# Tuning a minibinder against an acyl carrier protein

The target, an acyl carrier protein from Actinomycetes: MTEAEVRERVSALVLDAAPVKTPAADGSLDLGGDLGYDSLGREELAALLEDEFAGLRIPDGVFVPRTLGEVEALVLGLLEASA

The starting binder, 76 residues long: SPPMTEEEKREYVREALSQFSEEELEEFRERAKRLFDYRIRMAERAGEPPEMTDEEIISLLVEIPDRYRKILANRQ

Computed backbone of the complex, before any changes:
Amino acid sequence: MTEAEVRERVSALVLDAAPVKTPAADGSLDLGGDLGYDSLGREELAALLEDEFAGLRIPDGVFVPRTLGEVEALVLGLLEASA
Amino acid sequence: SPPMTEEEKREYVREALSQFSEEELEEFRERAKRLFDYRIRMAERAGEPPEMTDEEIISLLVEIPDRYRKILANRQ
């Protein structure tokens, strides 16, 4: 799976699960302030991401991404580390 | 203002769910299962028993209806 494919799938999932809907992906979108995620929503997002990507494991207490772009970077970094 | 008792949490959840349509109840069940399964997975990874206590279960269930209503309110 390419980096571009990972970013596209992460963006789609984060925007689809977000309490606040936006018309277009933007890496600067703030998960809390723009998309409406709170701590329970972030937990649900982590669960969804692990289900979406085979082999992805998001360590407890690791970096809590602030923006959509940071979620993409986190997932990419974790997938690369597990390869 | 003391925190809700376990009985008060159960009543809150029952009342909140009584207002859901069948479709909304199905989504609630799906969301609840996802979070339970994830928390059990995290417990297992931490070397803890892969289970939730009754108190943990009801405390999580209290949070889901409020979140779901916020999501519905923002689907405009």
């Amino acid at each position: 799976m390419t980096e571009a494919e990972v970013r596209e799938r992460v963006s789609a999932l984060v925007l689809d699960a977000a309490p606040v809907k936006t018309p277009a992906a933007d890496g600067s979108l703030d998960l809390g302030g723009d998309l409406g995620y709170d701590s329970l929503g972030r937990e649900e997002l982590a669960a969804l991401l692990e289900d979406e990507f085979a082999g992805l494991r998001i360590p407890d207490g690791v970096f809590v991404p602030r923006t959509l772009g940071e979620v993409e970077a986190l997932v990419l970094g974790l997938l690369e580390a597990s390869a | 203002s003391p925190p809700m008792t376990e009985e008060e949490k159960r009543e809150y959840v029952r009342e909140a769910l009584s207002q859901f349509s069948e479709e909304e109840l199905e989504e609630f069940r799906e969301r609840a299962k996802r979070l339970f399964d994830y928390r059990i997975r995290m417990a297992e990874r931490a070397g803890e028993p892969p289970e939730m206590t009754d108190e943990e279960i009801i405390s999580l269930l209290v949070e889901i209806p409020d979140r779901y209503r916020k999501i519905l309110a923002n689907r405009q």

The site is a largely helical, acidic surface. Target residues E43, E44, E50 and D51 lie among the nonpolar L40, A46, A47 and L48, while loops contribute P19, V20, D38 and R57. The binder's second helix meets the acids with R31, R34, R39, R41 and R45, and sets L35 and Y38 against the same surface. Its third helix reaches the target's L40, D38, P19 and V20.

All structures and binding effects here are computed predictions rather than laboratory measurements. Each variant is built from, and compared with, the best design so far, called the reference.

## 1. R67Y

The swap R67Y is predicted to stabilize the complex greatly. The arginine, on the third helix, forms a salt bridge with target D38 and touches L40 and G41. Tyrosine gives up the bridge and lies against target P19, D38 and G41. Aromatic rings fit well over proline and glycine, which probably explains the gain. This variant becomes the reference.

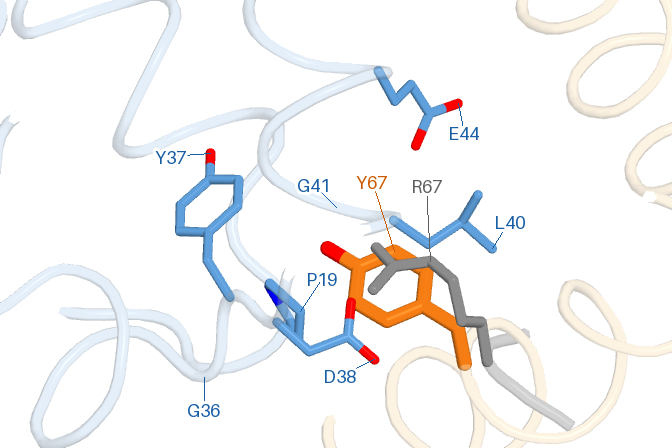
R67Y near target P19, D38, L40 and G41, with the old side chain gray, the new one orange and target residues blue. Throughout, dashed lines are the polar contacts of just the one model drawn; only those that persist from model to model count as bonds in the text.

## 2. R34M, R39P, R41H

With R34M, R39P and R41H together, predicted binding is far weaker. In the reference these second-helix arginines pair with target acids: R34 with E44, R39 with E43, and R41 with E50 and D51. The variant cannot be placed reliably, so its contacts are unknown. Lost charge and a helix-disrupting proline are both plausible causes.

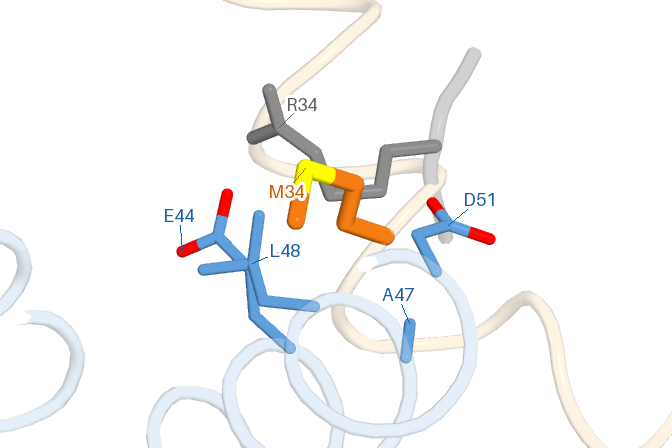
R34M overlaid on the reference pose, beside target E44, A47, L48 and D51.

## 3. R34E

On its own, R34E scores far below the reference. The arginine pairs with target E44 and rests against A47 and L48; the glutamate variant has no dependable binding position. A likely reason is repulsion, since the swap brings a negative charge to an already acidic surface.

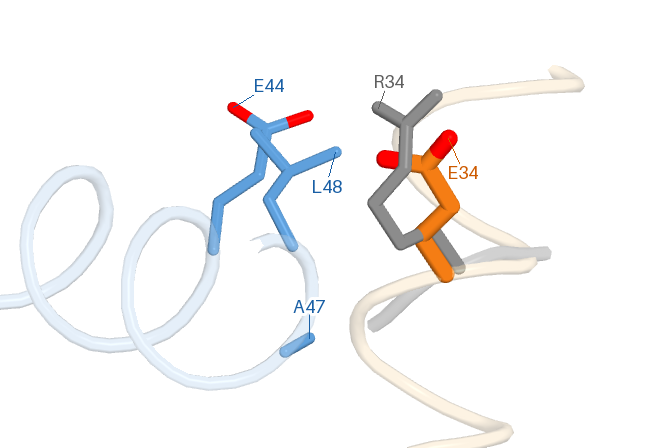
R34E overlaid on the reference pose, with target E44, A47 and L48.

## 4. R34L, L35H, R45K

The predicted effect of R34L, L35H and R45K is strongly negative. Besides removing the bridge from binder R34 to target E44, these swaps alter L35, which nestles against target L40, E43 and E44, and R45, which pairs with target E50. No trustworthy arrangement emerges. Polar histidine may suit the leucine's niche poorly, but its share cannot be separated.

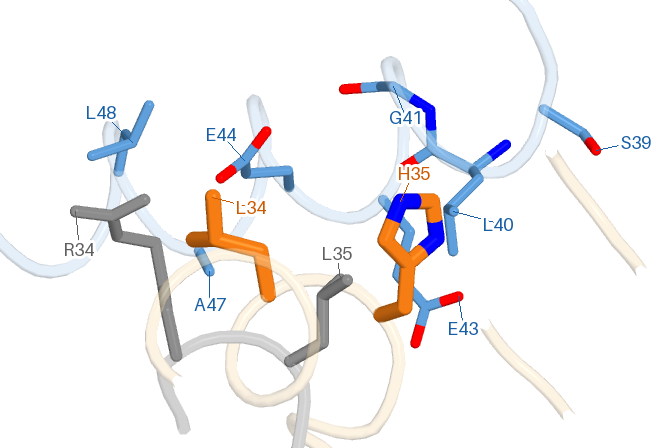
L35H and R34L overlaid on the reference pose, near target L40, E43, E44 and L48.

## 5. R39K, E63S, N74D

Combining R39K, E63S and N74D is predicted to destabilize the complex severely. In the reference, binder R39 pairs with target E43, while on the third helix E63 grazes target L40 and N74 meets target P19. The variant's placement is uncertain. Net charge is unchanged, and the old contacts do not identify a cause.

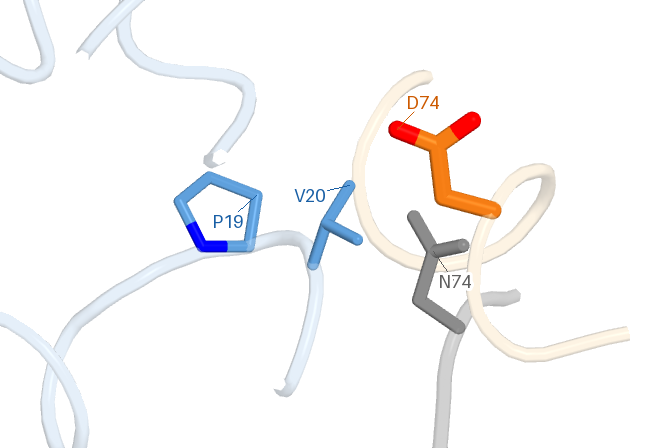
N74D beside target P19 and V20.

## 6. R31V, Y38L, N74D

The variant carrying R31V, Y38L and N74D is far inferior by the score. Valine cannot reproduce the salt bridge from binder R31 to target E44, and leucine lacks the broad ring that Y38 lays across target E43, A46 and A47. Either loss could matter, as could the added acid, but there is no reliable complex to inspect.

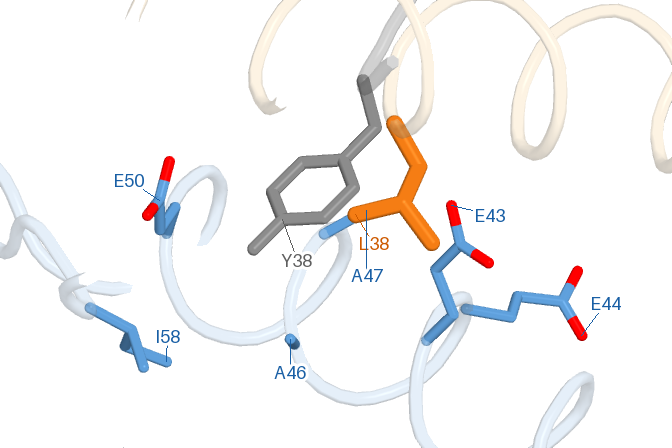
Y38L overlaid on the reference pose, near target E43, A46, A47 and E50.

## 7. R34V, R45Y, I71V

Predicted binding is much weaker with R34V, R45Y and I71V. Binder V34 keeps contact with target L48 but loses E44 and A47. Binder Y45 trades a salt bridge to target E50 for a hydrogen bond and adds a backbone hydrogen bond with target R57. Binder V71 still meets target P19, and Y38 gains contact with target E50. The new contacts may fail to make up for the lost positive charge, though no swap is isolated.

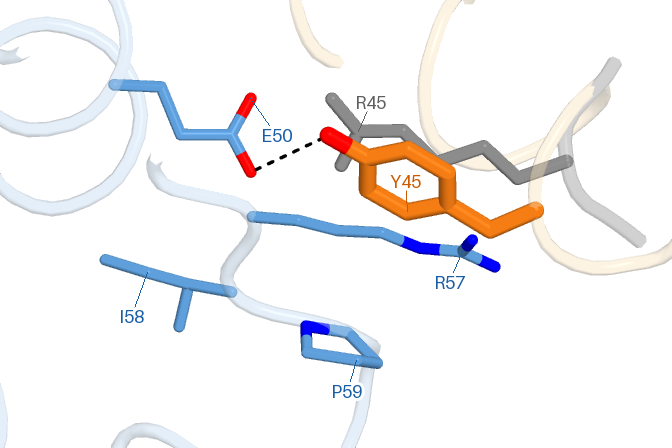
R45Y among target E50, R57, I58 and P59.

## 8. R41K, I64V, P65A

Together, R41K, I64V and P65A score above the reference. Binder K41 retains the salt bridge to target E50 but drops the one to D51. Valine at 64 touches target L40 as isoleucine does, and position 65 has no lasting target contact with either residue.

These contacts do not explain the gain. Replacing proline with alanine may steady the third helix, but that is an inference. All three swaps join Y67 in the new reference.

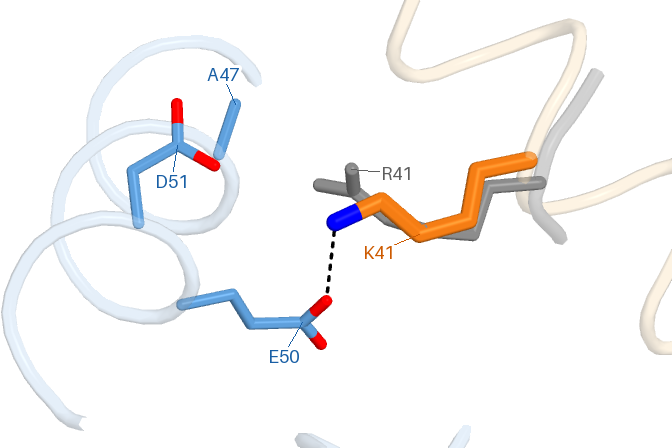
R41K with target A47, E50 and D51.

## 9. Y38W, K41E, E63L

Y38W, K41E and E63L have a strongly negative predicted effect. The swaps enlarge the ring lying over target E43, A46 and A47, reverse the charge paired with target E50, and make a neighbor of target L40 nonpolar. The variant finds no convincing position. Repulsion from E50 is a reasonable suspect, as is crowding by tryptophan.

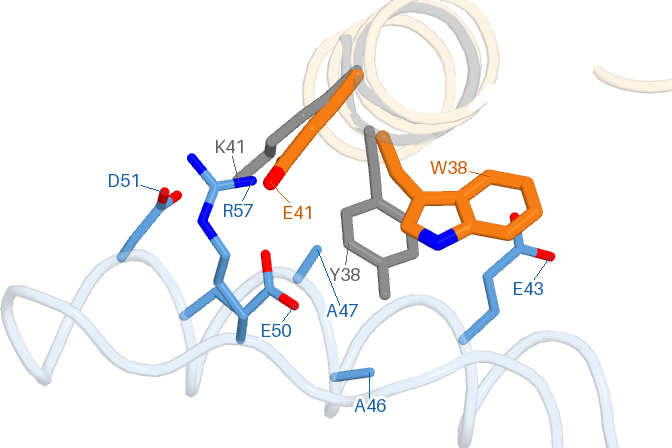
Y38W and K41E overlaid on the reference pose, near target E43, A47, E50 and D51.

## 10. L35F

L35F is inferior by the score. Phenylalanine touches the same target residues as leucine, namely L40, E43 and E44, so a change of partners cannot account for the decline. The larger, flat ring presumably fits this space less comfortably.

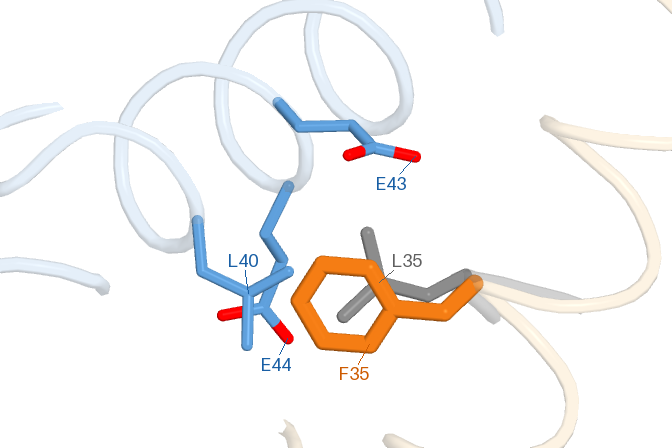
L35F against target L40, E43 and E44.

## 11. Y38R, R39K, K70N

Swapping in Y38R, R39K and K70N is predicted to destabilize the complex greatly. In the reference, binder Y38 covers target E43, A46 and A47, R39 pairs with target E43, and K70 donates a hydrogen bond to the backbone of target G36. The new contacts cannot be established. Losing the ring may hurt, as may the shorter reach at 39 and 70.

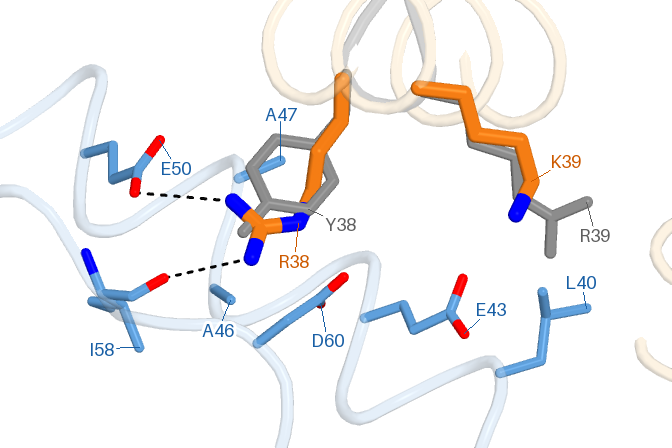
Y38R and R39K near target E43, A46, A47 and E50.

## 12. R39Y

Predicted binding is weaker with R39Y. Tyrosine still lies against target E43, but a hydrogen bond replaces the salt bridge, and the binder's neighboring Y38 loses its own contact with E43. This suggests that a neutral donor is an incomplete substitute for arginine here.

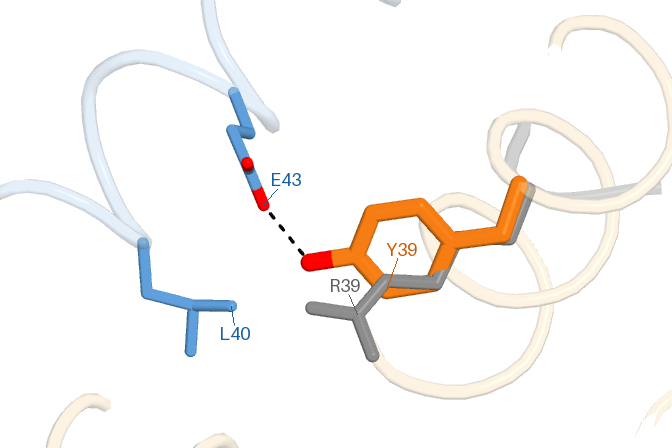
R39Y beside target L40 and E43.

## 13. N74S

N74S scores about level with the reference. The asparagine, near the binder's end, only brushes target P19 and V20, whereas serine forms a hydrogen bond to the P19 backbone. Such a bond may gain little because it replaces bonds to water. The reference keeps N74.

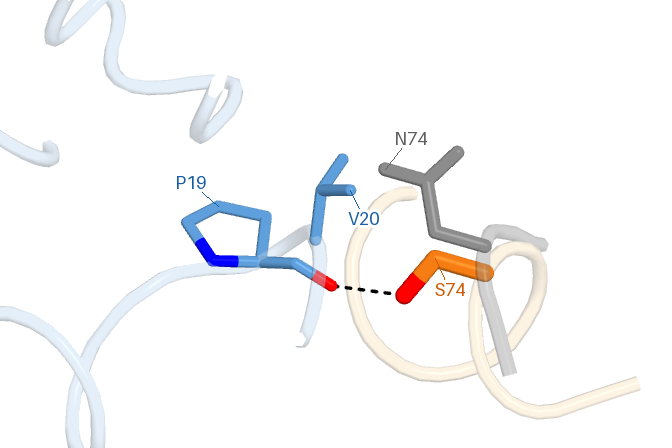
N74S with target P19 and V20.

## 14. R34V

R34V alone leaves predicted binding essentially unchanged. Valine keeps the contact with target L48 while giving up A47 and the salt bridge to E44, so that bridge appears dispensable. The large loss in variant 7 therefore probably involves R45Y, I71V or the combination, although the reference differs. The reference retains R34.

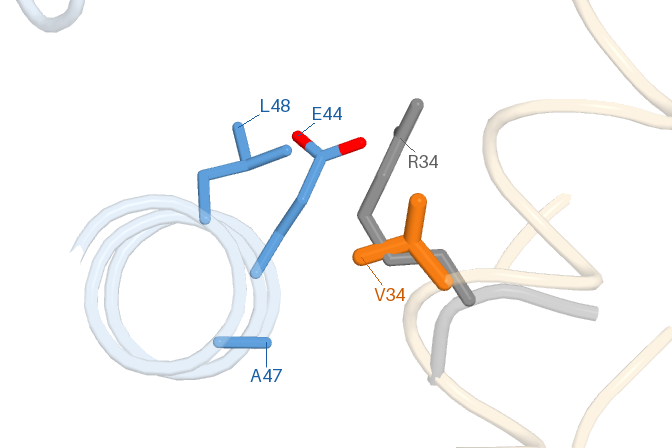
R34V beside target E44, A47 and L48.

## 15. R31K, Y38S, R45Y

The variant with R31K, Y38S and R45Y scores far below the reference. It alters the binder's partners for target E44 and E50, and leaves only a small serine in place of the ring covering target E43, A46 and A47. Its position on the target is unresolved. Lost packing at 38 and lost charge at 45 may both contribute.

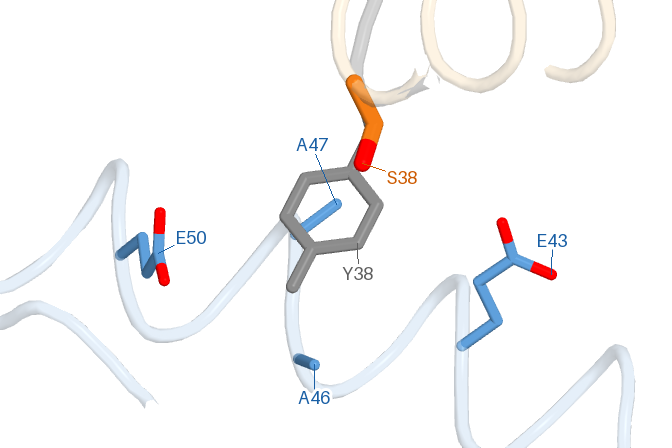
Y38S overlaid on the reference pose, with target E43, A46, A47 and E50.

## 16. R39W

R39W makes predicted binding far weaker. Tryptophan only skims target E43, the salt bridge disappears, and binder Y38 again loses contact with E43. Unlike tyrosine, this bulkier ring makes no hydrogen bond to the acid, which may explain the larger penalty.

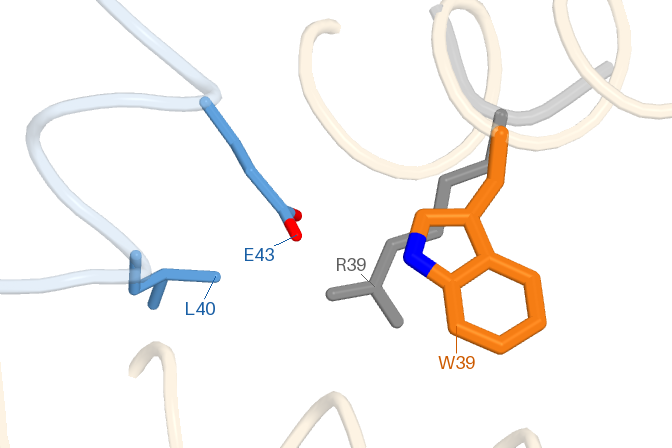
R39W near target L40 and E43.

## The resulting design

The best design is variant 8, which carries R41K, I64V, P65A and R67Y. It scores far above the start, and its interface is predicted with confidence.

Its sequence: SPPMTEEEKREYVREALSQFSEEELEEFRERAKRLFDYRIKMAERAGEPPEMTDEEIISLLVEVADYYRKILANRQ

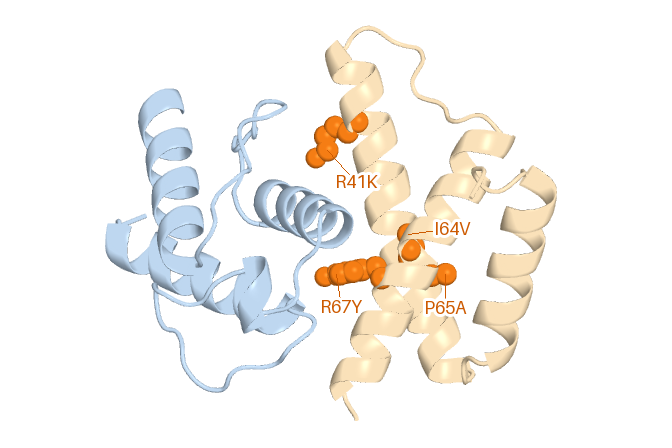
The whole final complex, with the target pale blue, the binder pale orange and side chains that differ from the start as orange spheres.

## What this target wants

The predictions favor a positively charged second helix facing the target's acids. The clearest case is binder R39, paired with target E43, where both aromatic replacements do worse. Binder R31 meets target E44, and K41 and R45 meet target E50, though these positions change only in combinations. Position 34 accepts arginine or valine against target L48.

Among the charges, the predictions prefer leucine to phenylalanine at binder position 35. They also appear to favor Y38 over target A46 and A47, although its replacements always come with other swaps. On the third helix, tyrosine at 67, against target P19, D38, L40 and G41, is the one gain traceable to a single swap. K41, V64 and A65 are supported only as a group.

The predictions argue against an acid at binder position 34 and bulky rings at 35 or 39. Less directly, they also discourage an acid at 41, proline within the second helix, and removing several positive charges at once.